Biochemist: The target is a multi-ubiquitin domain-containing protein from Microbacterium: MSSTITEKVKNRVVSVTVNRKPVDLPDKHVTGRVIKESAIAQGVAIGLDFQLSEKKGAKFHPVADTDTITVQNGDEFRAVTGEDNS

The starting antibody Fv, numbered sequentially along each chain, is: VH: QVHLEESGGGLVKPGGSLRLSCVASGFTFSRYYMSWIRQAPGKGLEWLSYITPNSNFISNADSMKGRFTISRDNARSSLYLQVHSLRVEDTAVYYCARNDFSPGGDGLFIAHWGQGTLVTVSS VL: QSALTQPPSASGTPGQRVTISCSGSSSNIGVLGAHWYQQLPGTAPKLLIYSNNNRASGVPDRFSGSRSGTSASLAISGLRSEDEADYYCAALDVSRITIVFGTGTKVTVL

The two are predicted to dock like this:
Amino acid sequence: MSSTITEKVKNRVVSVTVNRKPVDLPDKHVTGRVIKESAIAQGVAIGLDFQLSEKKGAKFHPVADTDTITVQNGDEFRAVTGEDNS
Amino acid sequence: QVHLEESGGGLVKPGGSLRLSCVASGFTFSRYYMSWIRQAPGKGLEWLSYITPNSNFISNADSMKGRFTISRDNARSSLYLQVHSLRVEDTAVYYCARNDFSPGGDGLFIAHWGQGTLVTVSS
Amino acid sequence: QSALTQPPSASGTPGQRVTISCSGSSSNIGVLGAHWYQQLPGTAPKLLIYSNNNRASGVPDRFSGSRSGTSASLAISGLRSEDEADYYCAALDVSRITIVFGTGTKVTVL
């Protein structure tokens, strides 16, 4: 694995989607809480109490507020009320 | 070391326009939200606008009402504020600022400030 | 919807404790908390406290912050003459997606 790949990831903005809207993230290593706060700060209509999940393949996996995950450009998230998921 | 240096202020007549610039160094500029804040003489702080790293979202205070436009050039590590139709009440020191998120996720705050550039609107 | 409310002034003698309140709403402080900035005379503001109670690098531990509901508080213990400055709270307002500053508090020593 070359240092070029690490340098490009380090120097690039990571943009994901939350509820199909683009959200720029402050780092490639972020918590679920930071993903939701970033989405709110960028006009996505969610609350901090919404349940976040990440699409991996055909399925969505829960991301807790305290989970630290590594994100890449184009990663897809959904945030919905907890009532919808129970 | 984070450094933010504003320029482009000066004396301008009412109705005039200015382009304020801010050159950033000491950090990866393209990874951060950036803000403009102003402070009229003897008055408090007024946030004007922020712009996301990819410019995908811009938020403006109501007071800007289409007269001010924030933009950035990540290749030049530069933030801009285009100000139009200036009024005497726009006289202020204009600050460039870097916004950070808390590591624990408890909000967006202003981590670093420039020293400001003075805009004086006077006939 | 414009500014967070702070008292215009606060004062104390050296060594005393001074507190500064910041009153917000359920759309700002109540959601993401508050941050505090110090502005010494003739200078740019600088970050003092972020996310309610975290001190910025180099800030002495005699500065502390807290949040209760929709209000925040900054405390300065062991007041010193160099603490004479203007203090501003701030928060993101999620209903308008704007950053709002408090009205500012001038702290006077003696």

Structural biologist: Every structure and outcome here is a computed prediction, not a measurement.

Biochemist: What would you expect VH N56Q with F57Y to do to binding?

Structural biologist: Probably weaken it. In the parent, VH N56 hydrogen-bonds to target D24, and F57 lies against target A41, Q42 and G43. A longer amide or added hydroxyl may fit poorly, but the mutant's placement is too uncertain to tell.

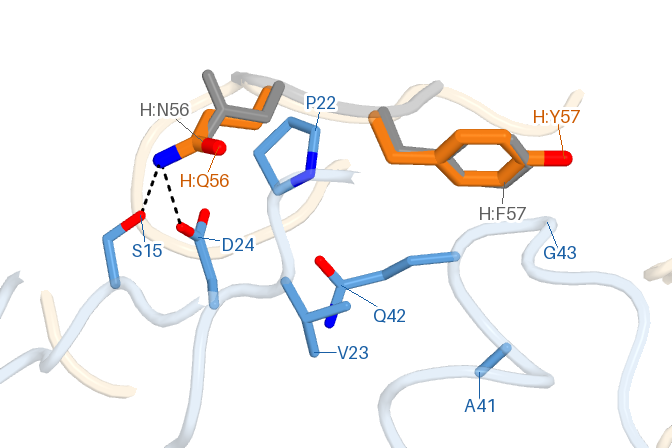
VH N56Q and F57Y near target D24, A41, Q42 and G43, with old side chains gray, new ones orange and target residues blue. The close-ups each come from a single predicted structure, whose polar contacts are dashed; a bond that most other predictions lack is treated as absent in the text.

Biochemist: What do VH N56R and L108N do to affinity?

Structural biologist: They lower predicted affinity. Arginine could in principle pair with target D24, and VH L108 has no consistent target contact to lose. With no reliable pose, the cause stays open.

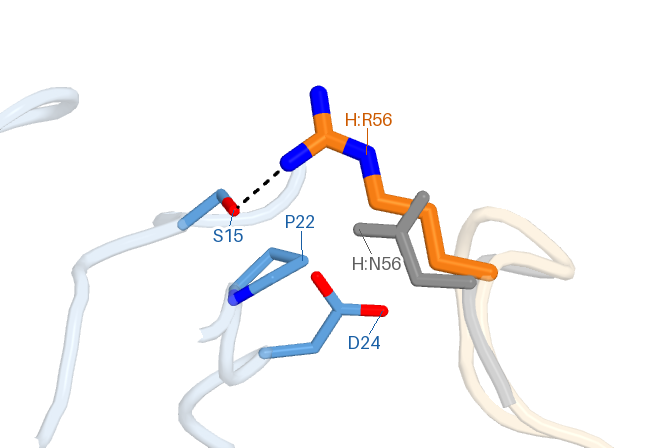
VH N56R near target S15, P22 and D24.

Biochemist: Do VH Y50V and N56K hurt or help?

Structural biologist: They hurt badly in the prediction. VH Y50 hydrogen-bonds to the backbone of target A41, which valine's side chain cannot do, and lysine replaces the amide that meets target D24. Either could matter; the new contacts are uncertain.

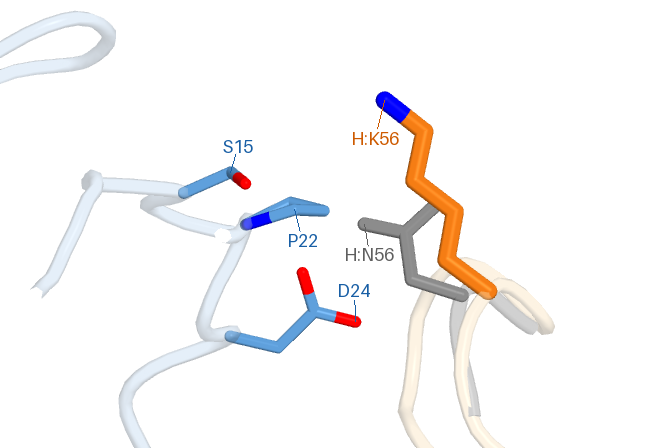
VH N56K laid onto the parent's pose, near target S15, P22 and D24.

Biochemist: Does VH N54G with VL I97G leave binding intact?

Structural biologist: No, predicted binding is severely impaired. VH N54 touches target V13 and hydrogen-bonds to D24, while VL I97 covers target A41. Glycines remove both side chains and may loosen the loops, though no dependable pose emerges.

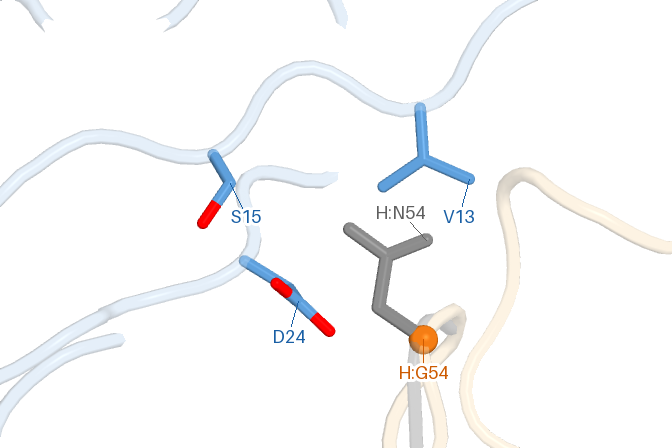
VH N54G laid onto the parent's pose, near target V13, S15 and D24.

Biochemist: With VH Y33D and VL V31N, is it stronger, weaker or unchanged?

Structural biologist: Much weaker, as modelled. VH Y33 rests on target A41 and Q42, hydrogen-bonding to the latter, and VL V31 meets target L48. Small polar replacements plausibly sacrifice that packing, but where the mutant sits is unclear.

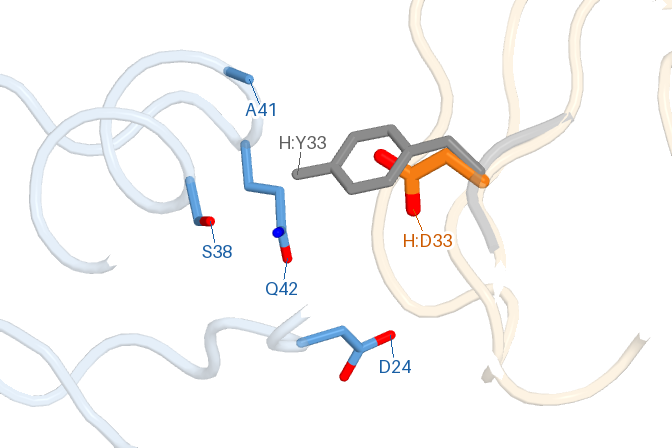
VH Y33D laid onto the parent's pose, near target A41 and Q42.

Biochemist: Would it bind better or worse after VH P53H and N54S?

Structural biologist: Worse, by prediction. Both parent residues nestle against target V13 and D24. Histidine adds bulk and gives up proline's rigidity, while serine shortens a hydrogen-bonding side chain. The pose is too doubtful to separate their effects.

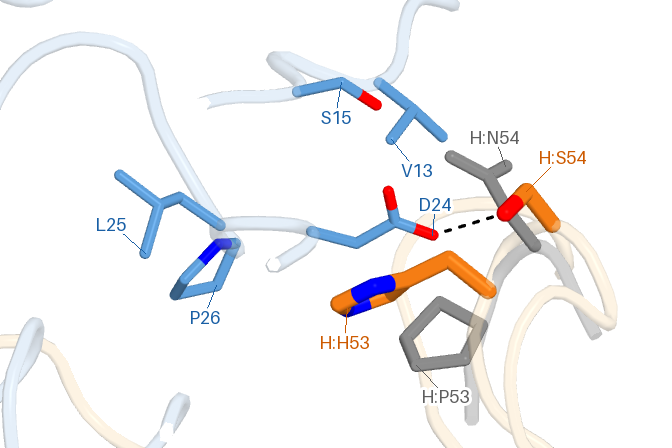
VH P53H and N54S near target V13 and D24.

Biochemist: What should I expect from VH T28D with N54S?

Structural biologist: Probably much stronger binding. VH S54 keeps the backbone and side-chain hydrogen bonds to target D24, with less packing, although VH T52 loses its bond there. VH position 28, previously without a lasting contact, now grazes target N11. These contacts hardly explain the gain, but serine's success here casts suspicion on P53H in the previous mutant. This becomes the parent.

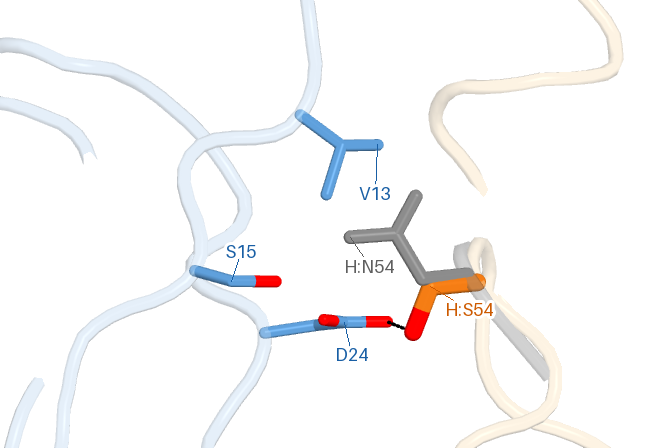
VH N54S near target V13, S15 and D24.

Biochemist: How do VH P53V and VL L32I affect affinity?

Structural biologist: Computed affinity falls sharply. VH V53 still touches target V13 and D24, but neighbouring S54 loses its backbone bond to D24, suggesting that proline shapes this CDR-H2 turn. VL I32, branched closer to the backbone, keeps target L48 but loses E37.

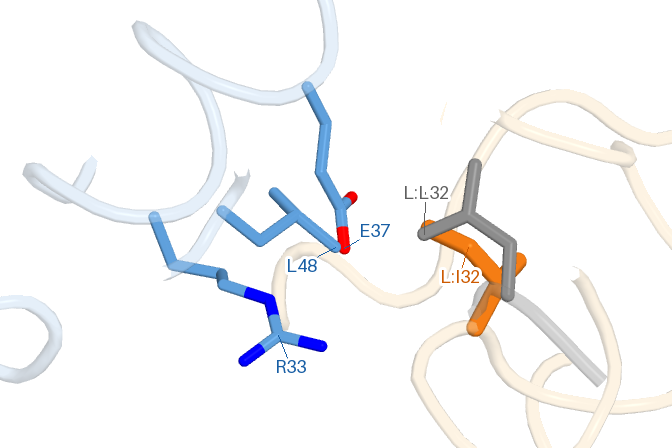
VL L32I near target R33, E37 and L48.

Biochemist: Do VH T52S and D106S help or hurt?

Structural biologist: They are predicted to hurt greatly. VH position 52 still meets target Q42, despite losing a methyl. In CDR-H3, S106 keeps the backbone bond to target E37 but loses the salt bridge to R33. Leaving R33 without a partner may be costly.

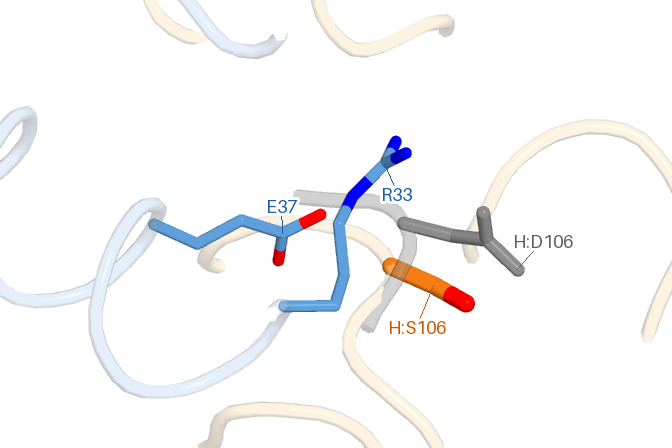
VH D106S near target R33 and E37.

Biochemist: Does binding survive VH Y33S with Y50W?

Structural biologist: It suffers heavily in the model. Serine lacks the ring covering target A41 and Q42, and bulkier tryptophan lacks the hydroxyl that reaches A41's backbone. The mutant cannot be placed reliably.

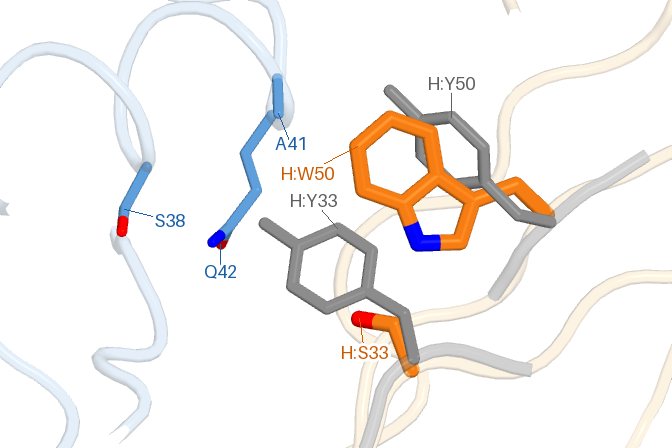
VH Y33S and Y50W laid onto the parent's pose, near target S38, A41 and Q42.

Biochemist: Is VH N56R with VL L32P stronger, weaker or the same?

Structural biologist: Far weaker, computationally. VH R56 trades a hydrogen bond to target D24 for a salt bridge and reaches target S15 and P22. But VL P32 loses leucine's packing on target E37 and L48, only skimming R33 and L48, and VL L92 leaves target A41. That lost packing may outweigh the new bridge, though the earlier R56 mutant also fares poorly.

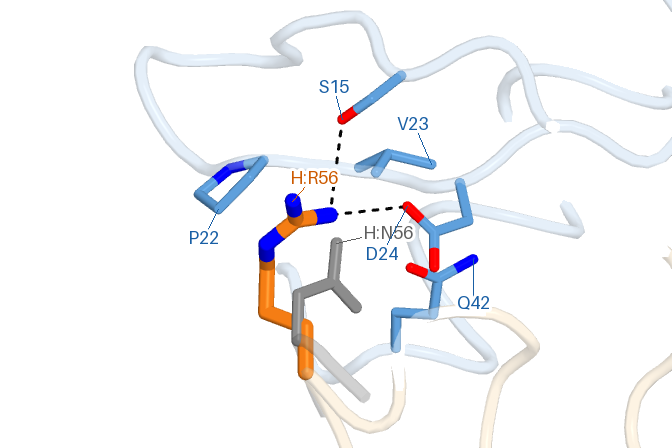
VH N56R near target S15, P22 and D24.

Biochemist: Better or worse after VH Y50W and S55D?

Structural biologist: Much worse, the prediction says, with no trustworthy pose. The tyrosine hydroxyl that bonds to target A41 is gone again. VH S55 has no stable contact, but aspartate there could put negative charge near target D24.

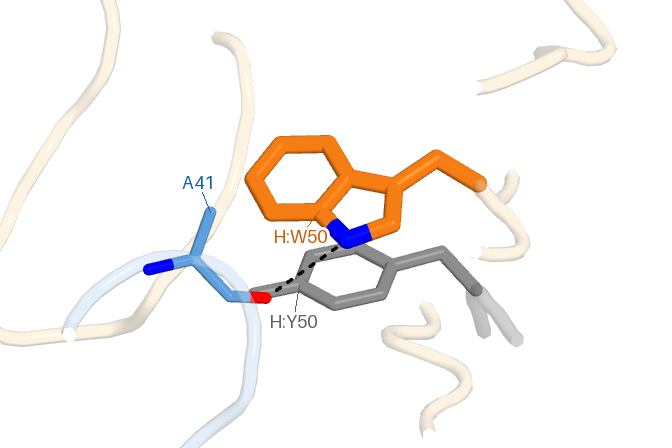
VH Y50W near target A41.

Biochemist: What would VH T52N with VL I97P do?

Structural biologist: Probably strengthen binding. Threonine only leans on target Q42, whereas asparagine's amide also hydrogen-bonds to Q42 and D24, as VH N56 lets go of D24. VL P97 keeps target A41 but gives up I40, and VH G105 gains a backbone bond to target R33. The new bonds may explain the improvement, and both swaps enter the parent.

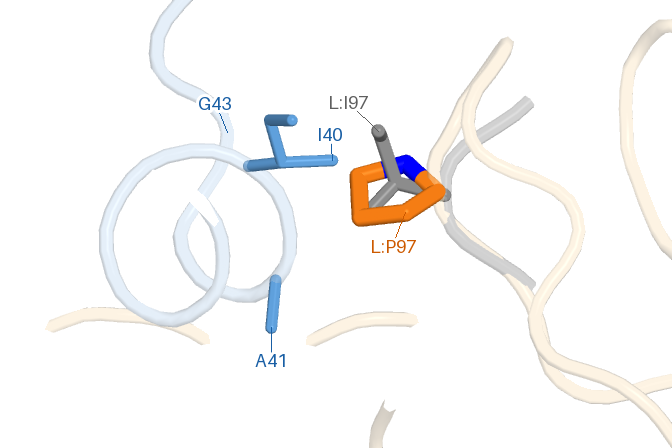
VL I97P near target I40, A41 and G43.

Biochemist: What happens to affinity with VH D28E and S54G?

Structural biologist: Predicted affinity drops steeply. VH D28 rests against target N11 in this parent, while the longer glutamate only brushes R12. VH G54 keeps its backbone bond to target D24, but the hydroxyl's bond disappears, as does VH N52's. Weakening that network seems a likely cause.

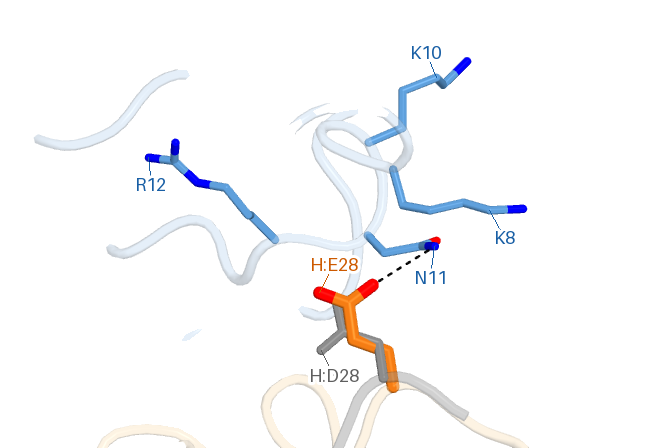
VH D28E near target N11 and R12.

Biochemist: Do VH F101V and D106Y hurt or help?

Structural biologist: Neither, as computed, so the parent stays. VH F101 spans target P26, E37, S38 and A41; valine just grazes P26 and V34. VH Y106 lies against target R33 instead of forming a salt bridge, keeps the backbone bond to E37 and removes a like charge beside it. VH R31 also loses its bridge to target D27. Gains and losses may cancel.

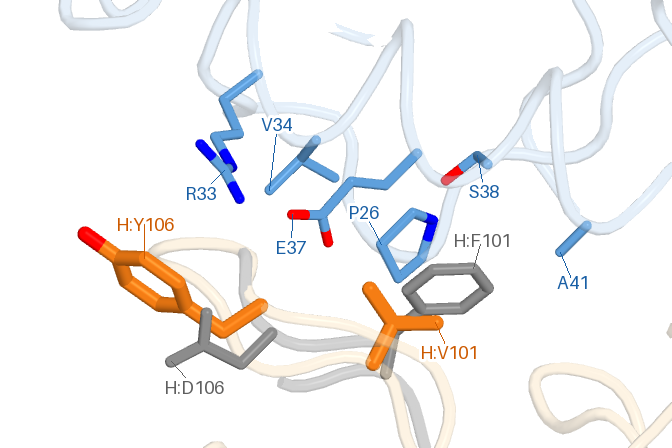
VH F101V and D106Y near target P26, R33, V34, E37, S38 and A41.

Biochemist: Do VH Y33L and VL L32F leave binding intact?

Structural biologist: Yes, and they improve it in the prediction. VH L33 loses tyrosine's packing and hydrogen bond, scarcely reaching target Q42, and VH R31's bridge to target D27 goes. But VL F32 adds target I40 to E37 and L48, VH N56 settles against target P22, and VH D106 no longer crowds E37's charge. The broader ring plausibly fills that largely hydrophobic patch better. Both swaps stay.

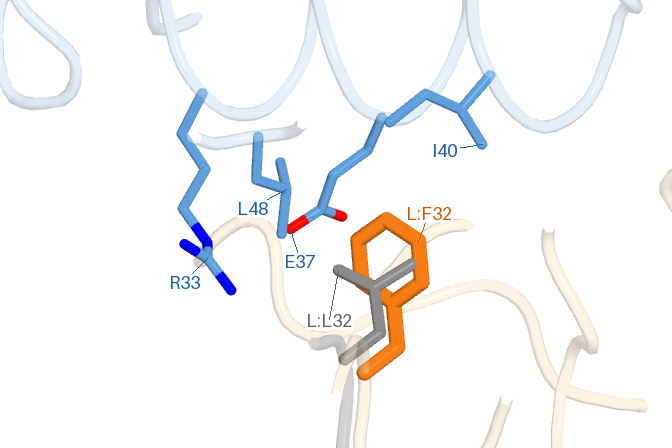
VL L32F near target R33, E37, I40 and L48.

Biochemist: Which design is best overall?

Structural biologist: That one, predicted to bind far better than the start, with a confidently modelled interface. It carries VH T28D, Y33L, T52N and N54S, plus VL L32F and I97P: VH: QVHLEESGGGLVKPGGSLRLSCVASGFDFSRYLMSWIRQAPGKGLEWLSYINPSSNFISNADSMKGRFTISRDNARSSLYLQVHSLRVEDTAVYYCARNDFSPGGDGLFIAHWGQGTLVTVSS VL: QSALTQPPSASGTPGQRVTISCSGSSSNIGVFGAHWYQQLPGTAPKLLIYSNNNRASGVPDRFSGSRSGTSASLAISGLRSEDEADYYCAALDVSRPTIVFGTGTKVTVL

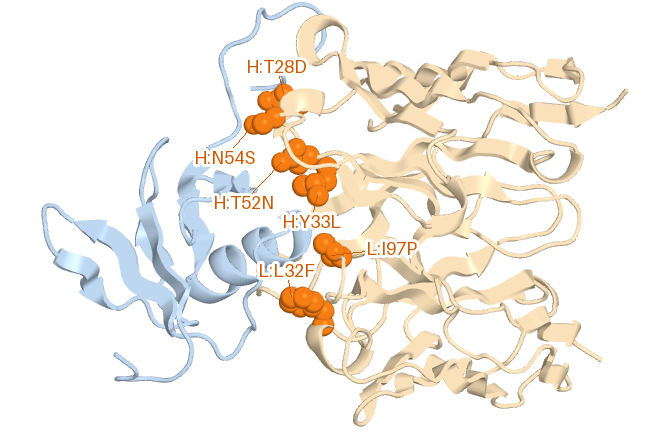
The final complex, with the target pale blue, the binder pale orange and side chains differing from the start as orange spheres.

Biochemist: So what does this target want from a binder?

Structural biologist: Around target D24 and Q42, the predictions favor compact polar side chains, VH N52 and S54, flanking P53. Along the target helix, they favor VH Y50's hydroxyl at A41, CDR-H3 backbone bonds to R33 and E37, and nonpolar packing from VL F32, L92, V94 and P97. VH F57 and F101 add aromatic cover, though F101 can go when paired with D106Y, and aspartate at VH 28 sits by target R12.

They disfavor replacing VH Y50 or P53, lengthening N56, and putting glycine at 54, serine at 106 or small polar residues at 33. Isoleucine and proline at VL 32 also fare badly. Since every swap comes paired with another, each preference remains an inference.